# A nanobody interface with a DUF2528 family protein

The target was a DUF2528 family protein from Enterobacterales: MSDVKRYEIIWDAHEDAPVLTVEIDHSICTDVSLHQINNFFINAEDRYLDSDCDITVTVLKMLAVFCFTEQTYQGWNVEGLIDLFKDGNVEGWPPMNGSEGIKILACDVPGVHYDDMEVEEVS

The starting nanobody, numbered sequentially along its chain, was: EVQLLESGGGEVQPGGSLRLSCAASGFTFSDYFMSWYRQAPGKQREWVSTINHNGYAIYAESVKGRFTISRDNAKNTLYLQMSSLRAEDTAVYYCAAREATNDLFSRLDGSSVDYWGQGTLVTVKP

Predicted structure:
Amino acid sequence: MSDVKRYEIIWDAHEDAPVLTVEIDHSICTDVSLHQINNFFINAEDRYLDSDCDITVTVLKMLAVFCFTEQTYQGWNVEGLIDLFKDGNVEGWPPMNGSEGIKILACDVPGVHYDDMEVEEVS
Amino acid sequence: EVQLLESGGGEVQPGGSLRLSCAASGFTFSDYFMSWYRQAPGKQREWVSTINHNGYAIYAESVKGRFTISRDNAKNTLYLQMSSLRAEDTAVYYCAAREATNDLFSRLDGSSVDYWGQGTLVTVKP
């Protein structure tokens, strides 16, 4: 049977608090699958421990780093963001259309705003 | 000078097996993610498999269960064990290296690859 859960990952240190929304069917994208994603990248054990040994949180934080970085420069709509993963273009990541149990539902575009800048002479 | 030298290609019948090797020199092999790509006549180069610096491997869907990537860091050698070969596996196979970094993002179109081999031809007879 399906085991679908929806997650929001919030970059709350950013003034706009952008949100990535992801749906995981844990009957398809299992803890084994999530560990396989994490273990492909360096520092896997440190990330896992830093997330209190929660592999779902670990992988979702990793996905958010990628998605918010991409969105800062590109500003894809959700279909465009999903398509980055569909063509096998992002090494180590499964498709994000739900076919392997992970689906991106929405991702805010983080802003870089002129009015947030301060200038200070330091010498 | 960096070199990646592939070997082990040849002709094989459908269902057969081959083992490809890639001898690496000129860089610290254990600091690199190693990959195999292939290019069939008239087609774009496509990713086959990657093995990270610690031996963790990922595969293209078209080769899962049939191909096994491995590395021997003591011999600076990358391997691809191919089995259950099909006509569509006919291609020139390329060894590729990219430096292991903290990047959670690398494109599989080859744009992140630092070094390429010259290729070895695998032909699966129809």
């Amino acid at each position: 049977m399906s085991d679908v859960k929806r997650y929001e990952i919030i970059w709350d240190a950013h003034e706009d608090a952008p949100v990535l929304t992801v749906e995981i069917d844990h009957s398809i994208c299992t803890d084994v699958s999530l560990h396989q994603i994490n273990n492909f990248f360096i520092n896997a054990e440190d990330r896992y421990l830093d997330s209190d040994c929660d592999i779902t949180v670990t992988v979702l934080k990793m996905l958010a780093v990628f998605c918010f970085t991409e969105q800062t420069y590109q500003g894809w709509n959700v279909e465009g963001l999903i398509d980055l993963f569909k063509d096998g273009n992002v090494e180590g990541w499964p498709p994000m259309n739900g076919s392997e149990g992970i689906k991106i539902l929405a991702c805010d575009v983080p802003g870089v705003h002129y009015d947030d800048m301060e200038v200070e002479e330091v010498s | 000078e960096v070199q990646l030298l592939e070997s082990g290609g040849g002709e094989v019948q459908p269902g057969g097996s081959l083992r490809l090797s890639c001898a690496a020199s000129g860089f610290t092999f254990s600091d690199y993610f190693m990959s195999w790509y292939r290019q069939a006549p008239g087609k774009q180069r496509e990713w086959v498999s990657t093995i990270n610096h610690n031996g963790y491997a990922i595969y293209a869907e078209s080769v899962k269960g049939r191909f096994t990537i491995s590395r021997d860091n003591a011999k600076n050698t990358l391997y691809l064990q191919m089995s259950s070969l099909r006509a569509e596996d006919t291609a020139v196979y390329y060894c590729a290296a990219r430096e292991a970094t903290n990047d959670l993002f690398s494109r599989l179109d080859g744009s992140s690859v630092d070094y390429w081999g010259q290729g070895t031809l695998v032909t699966v007879k129809p």

All structures here were modeled, so every effect on binding is a prediction, not a measurement.

## CDR2 and CDR3 at the interface

The first step, Y56A/F105V, gave a poorer predicted binder than the start. In the binder, Tyr56 of CDR2 had rested against target Gln36, Asn39 and Phe40, and Phe105 of CDR3 against target Phe66 and Val90. The variant could not be placed reliably, perhaps because two aromatic surfaces had shrunk at once.

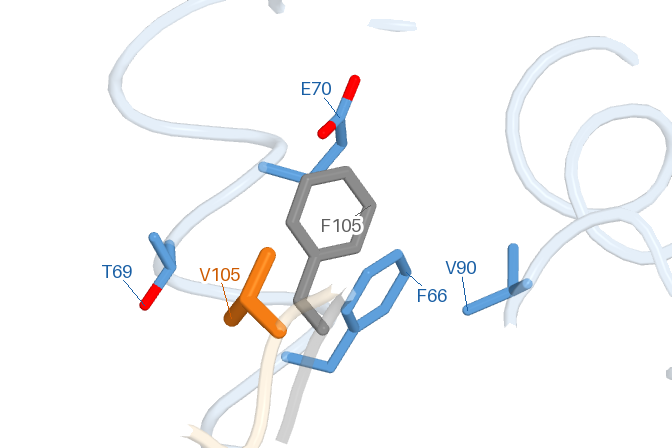
F105V beside target Phe66 and Val90, with the old side chain gray, the new one orange and target residues blue. Dashes in these pictures mark polar contacts in a single prediction; the text goes by what most predictions agree on, which may be fewer bonds.

Predicted affinity also fell with A100R/S106G. In CDR3, Ala100 had only grazed target Ile42, while Ser106 had formed a backbone-to-backbone hydrogen bond with target Glu91. The new contacts were uncertain. Glycine can make the same bond, so loop flexibility or the bulk of arginine may have been responsible.

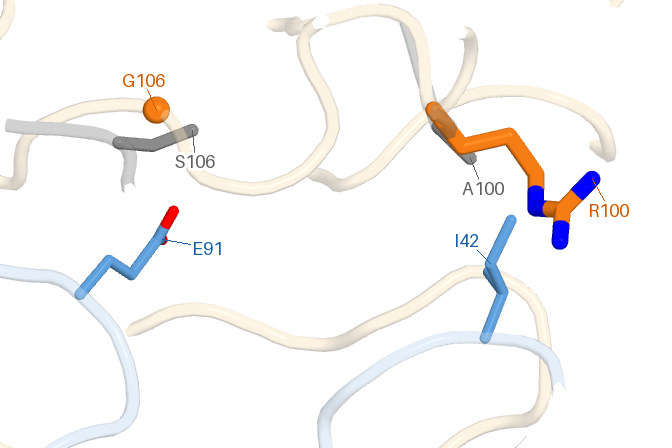
A100R/S106G laid onto the earlier pose, with target Ile42 and Glu91.

R98K/R107Y left predicted affinity about level, and the start remained the incumbent. In CDR3, Lys98 preserved the salt bridge from Arg98 to target Glu91. Tyr107 exchanged a salt bridge with target Glu70 for a hydrogen bond and added contact with target Val90, plausibly an even trade.

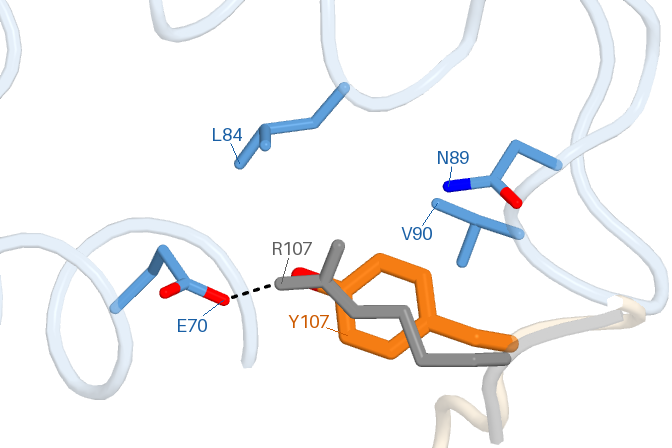
R107Y with target Glu70 and Val90.

N102D brought a predicted gain and became the incumbent. Asn102 in CDR3 had touched target Ile42 and hydrogen-bonded to target Asn43. Aspartate, similar in size but negatively charged, kept only the Ile42 contact, so the contacts did not explain the gain.

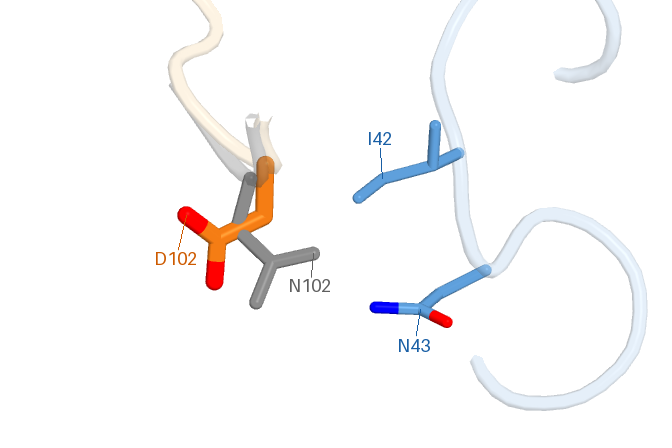
N102D with target Ile42 and Asn43.

## Around target Asn39 to Asn43

N52D/S106N was predicted to destabilize the complex greatly. Binder Asn52 in CDR2 had hydrogen-bonded to the backbone of target Asn39 and Phe40 and leaned on Phe40, while binder Ser106 had paired with the backbone of target Glu91. No dependable pose emerged. An aspartate side chain cannot donate hydrogen bonds to backbone carbonyls, a plausible cause, though neither replacement was tested alone.

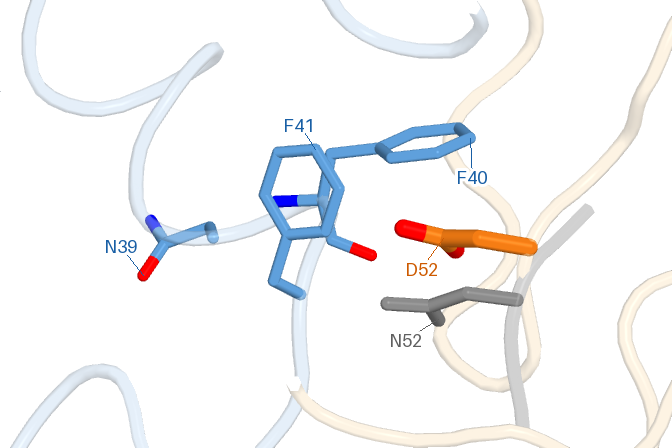
N52D with target Asn39, Phe40 and Phe41.

D103W/F105I produced a large predicted loss. In the incumbent's CDR3, Asp103 had just brushed target Phe41, and Phe105 had lain against target Phe66. The variant's position was unresolved. Tryptophan may have crowded the loop, or branched isoleucine may have substituted poorly for a flat ring.

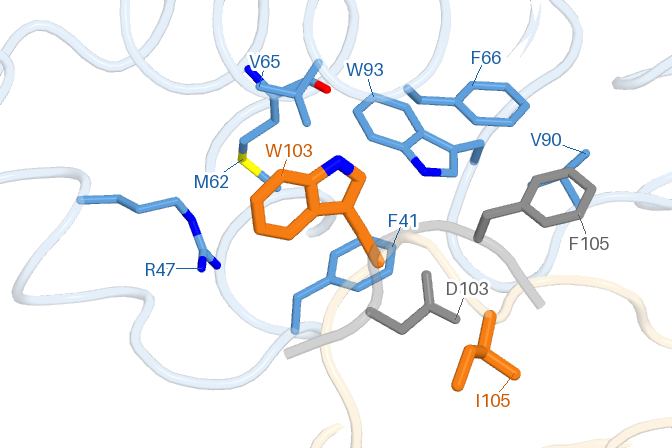
D103W/F105I laid onto the earlier pose, with target Phe41, Arg47 and Phe66.

D102Y was expected to hurt binding. Binder Asp102 had sat against target Ile42, whereas the tyrosine variant had no convincing placement. This single replacement suggested that a large ring suited the position poorly, despite its hydrophobic neighbor.

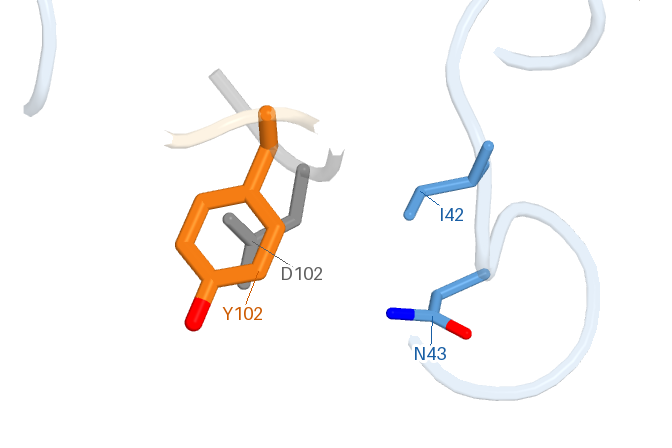
D102Y laid onto the earlier pose, with target Ile42 and Asn43.

With N52I/R107N, predicted affinity fell sharply. Binder Arg107 had only skimmed target Leu84 and Asn89 in this incumbent, while Asn52 had held the target backbone at Asn39 and Phe40. The new arrangement was uncertain, but isoleucine's inability to make those hydrogen bonds offered one explanation.

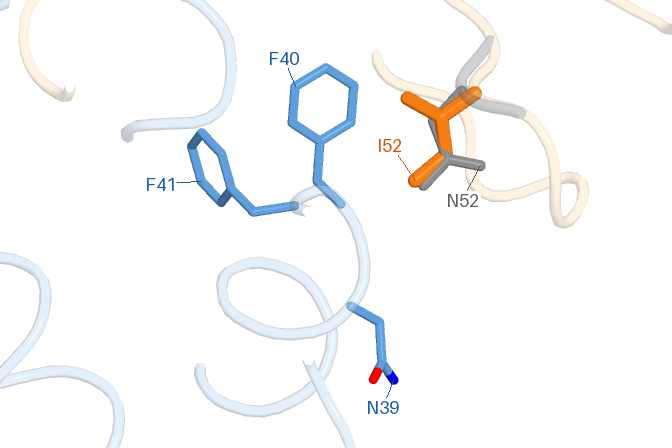
N52I laid onto the earlier pose, with target Asn39, Phe40 and Phe41.

N52L/T101L was a much poorer predicted binder and lacked a trustworthy pose. Thr101 in CDR3 had scarcely reached target Ile42, and leucine at binder position 52 again removed the amide that bonded to the target backbone. All three Asn52 variants thus pointed to a need for a hydrogen-bond donor, although each carried a second replacement.

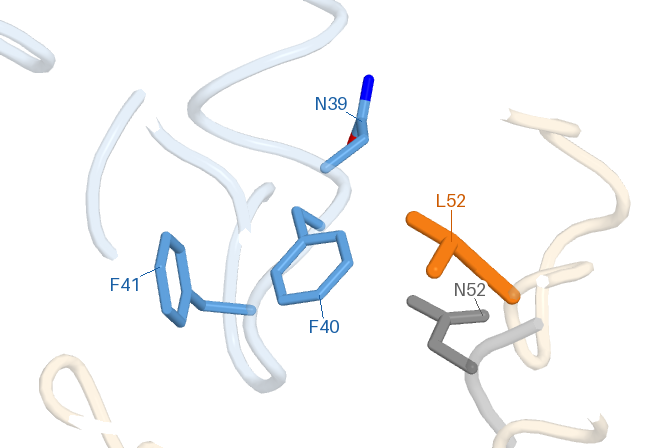
N52L with target Asn39, Phe40 and Phe41.

## Around target Glu91 and Phe40

I58S/L108T gave a large predicted gain and became the incumbent. In CDR2, Ile58 had contacted target Phe40 and Glu91; Ser58 kept Phe40 and hydrogen-bonded to the backbone of target Gly92. In CDR3, Leu108 had covered target Gly88, Asn89 and Glu91. Thr108 retained a backbone pairing with Asn89, added hydrogen bonds to the Gly88 and Asn89 backbone, and nestled against target residues 89 to 91.

The framework also joined in, with binder Trp47 meeting target Gly88 and Glu91 and binder Lys64 forming a salt bridge with target Glu100. Small hydroxyl side chains probably suited this loop's exposed backbone, but their contributions could not be separated.

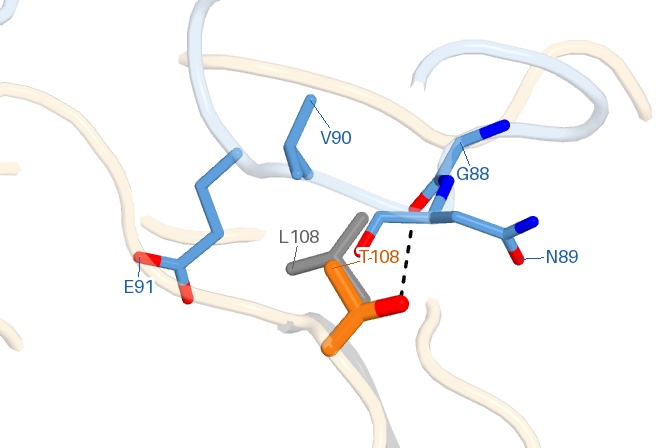
L108T with target Gly88, Asn89, Val90 and Glu91.

T101D/R107F lowered predicted affinity. Binder position 101 remained marginal to target Ile42. Binder Arg107, which formed a salt bridge with target Glu70 in the new incumbent, gave way to a ring against target Phe66 and Val90. The bond from binder Ser58 to target Gly92 disappeared, along with some packing by binder Trp47 and Thr108. The new hydrophobic contacts apparently did not compensate.

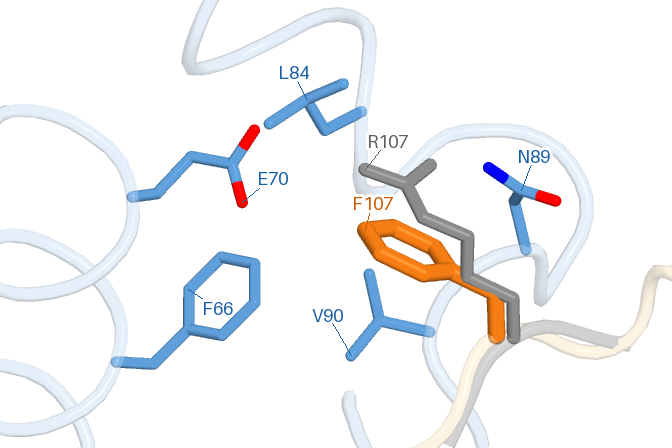
R107F with target Phe66, Glu70 and Val90.

T50V was predicted to destabilize the complex. Both side chains at this CDR2 position touched target Phe40 and Glu91, but only threonine hydrogen-bonded to Glu91. Because valine has nearly the same shape, the missing hydroxyl was the likely cause, although several contacts also shifted elsewhere.

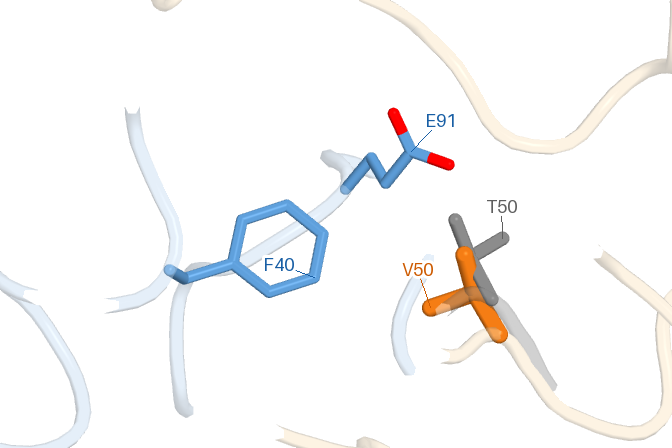
T50V with target Phe40 and Glu91.

F33I/R98H was expected to hurt binding severely. Phe33 in CDR1 had spanned target Phe40 and Ile42, whereas isoleucine reached only Phe40. Binder His98 touched and hydrogen-bonded to target Glu91 in place of arginine's salt bridge, and binder Thr50 lost its hold on that glutamate. Reduced hydrophobic cover and lost charge pairing may together have outweighed new contacts from binder Tyr56 and Thr101.

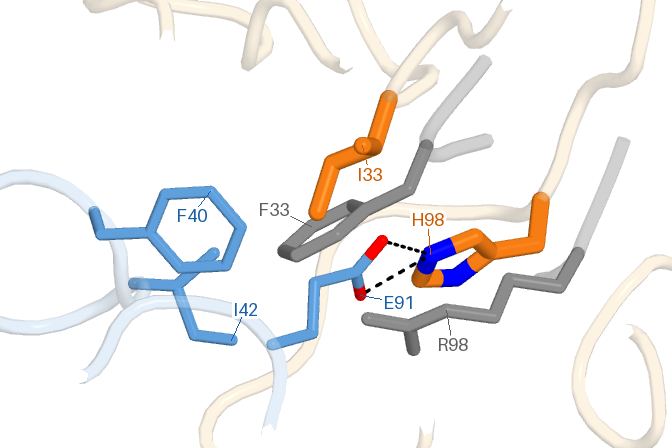
F33I/R98H with target Phe40, Ile42 and Glu91.

## Around target Phe41, Ile42 and Glu91

Predicted affinity rose with H53M/S106V, and both replacements were carried forward. Met53 in CDR2 lay against target Ile42, as histidine had. Binder Val106 kept the backbone bond to target Glu91 and added packing against that residue. Better nonpolar contact at either position could have accounted for the gain.

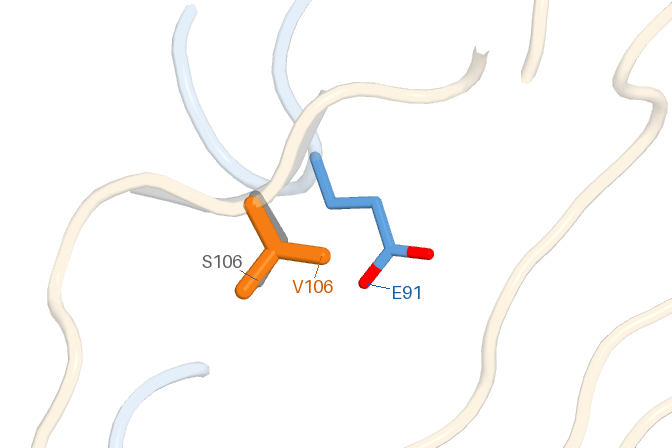
S106V with target Glu91.

S58L/L104G led to a predicted loss. Leu104 in CDR3 had fitted against target Phe41, Met62 and Val65 and hydrogen-bonded through its backbone to target Trp93; glycine made only glancing contacts. Binder Leu58 touched target Phe40, Glu91 and Gly92 but lacked serine's bond to Gly92. The vacated hydrophobic patch and the missing hydroxyl were both plausible causes.

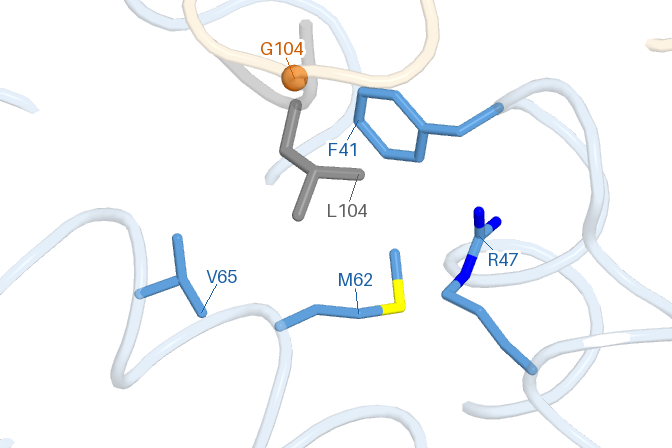
L104G with target Phe41, Met62 and Val65.

D102Q made little difference to predicted binding, so the incumbent kept Asp102. Glutamine rested on target Ile42 just as aspartate had, suggesting that a negative charge was not required there.

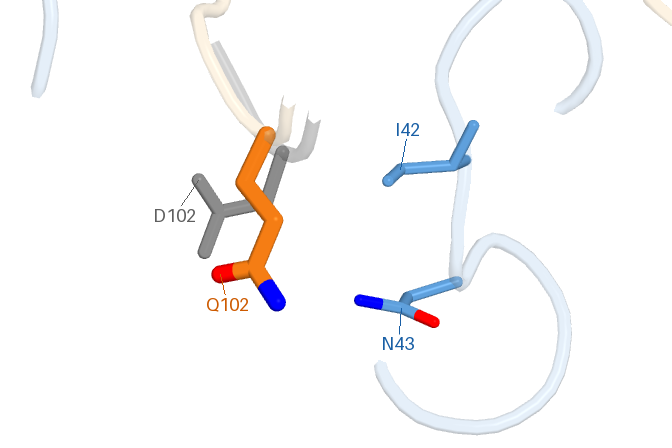
D102Q with target Ile42 and Asn43.

V106H was predicted to be roughly neutral and was not retained. Like valine, binder His106 touched target Glu91 and paired with its backbone, and it also reached target Phe41. That extra contact brought no evident benefit.

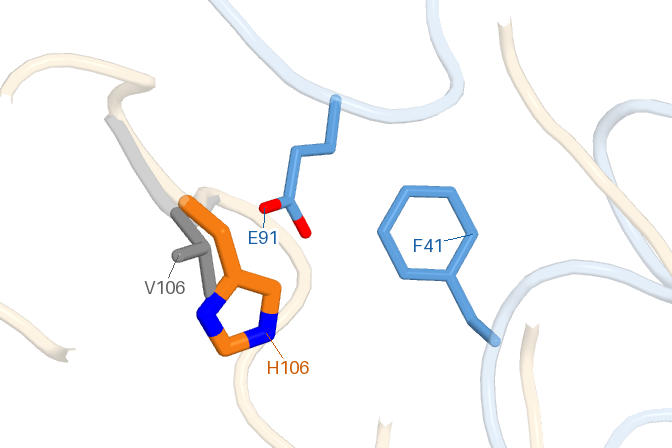
V106H with target Phe41 and Glu91.

## The whole interface

The best design overall carried H53M/I58S/N102D/S106V/L108T and was a far better predicted binder than the start, with a confidently modeled interface.

Its sequence was: EVQLLESGGGEVQPGGSLRLSCAASGFTFSDYFMSWYRQAPGKQREWVSTINMNGYASYAESVKGRFTISRDNAKNTLYLQMSSLRAEDTAVYYCAAREATDDLFVRTDGSSVDYWGQGTLVTVKP

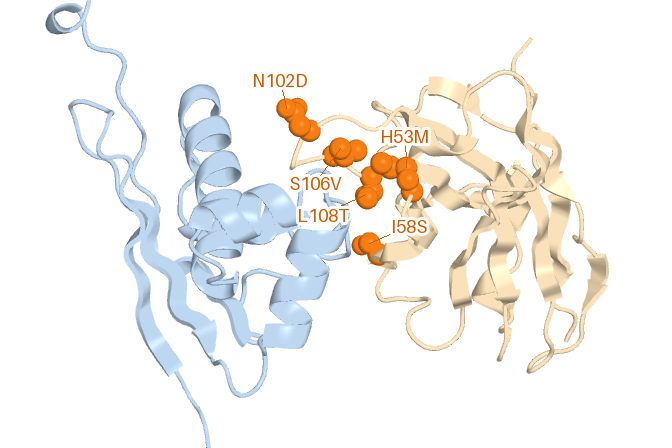
The final complex, with the target pale blue, the binder pale orange and side chains that differ from the start as orange spheres.

The predictions favored a binder that met the target loop from Gly88 to Gly92 with polar groups. On the binder, this meant a hydroxyl at position 50 and a positive charge at 98 for target Glu91, plus small hydroxyl side chains at 58 and 108 for the loop's backbone. Binder position 106 paired through its own backbone and accepted valine or histidine, while Asn52 supplied an amide to the backbone of target Asn39 and Phe40.

The favored hydrophobic contacts placed binder Phe33 across target Phe40 and Ile42, binder Met53 on target Ile42, binder Leu104 against target Phe41, Met62 and Val65, and binder Phe105 on target Phe66.

Among single binder replacements, the predictions disfavored valine at 50 and tyrosine at 102, where aspartate or glutamine fared better. With less certainty, because the evidence came from paired replacements, they argued against replacing Asn52, shrinking Phe33, Tyr56, Leu104 or Phe105, and removing the positive charge at 98.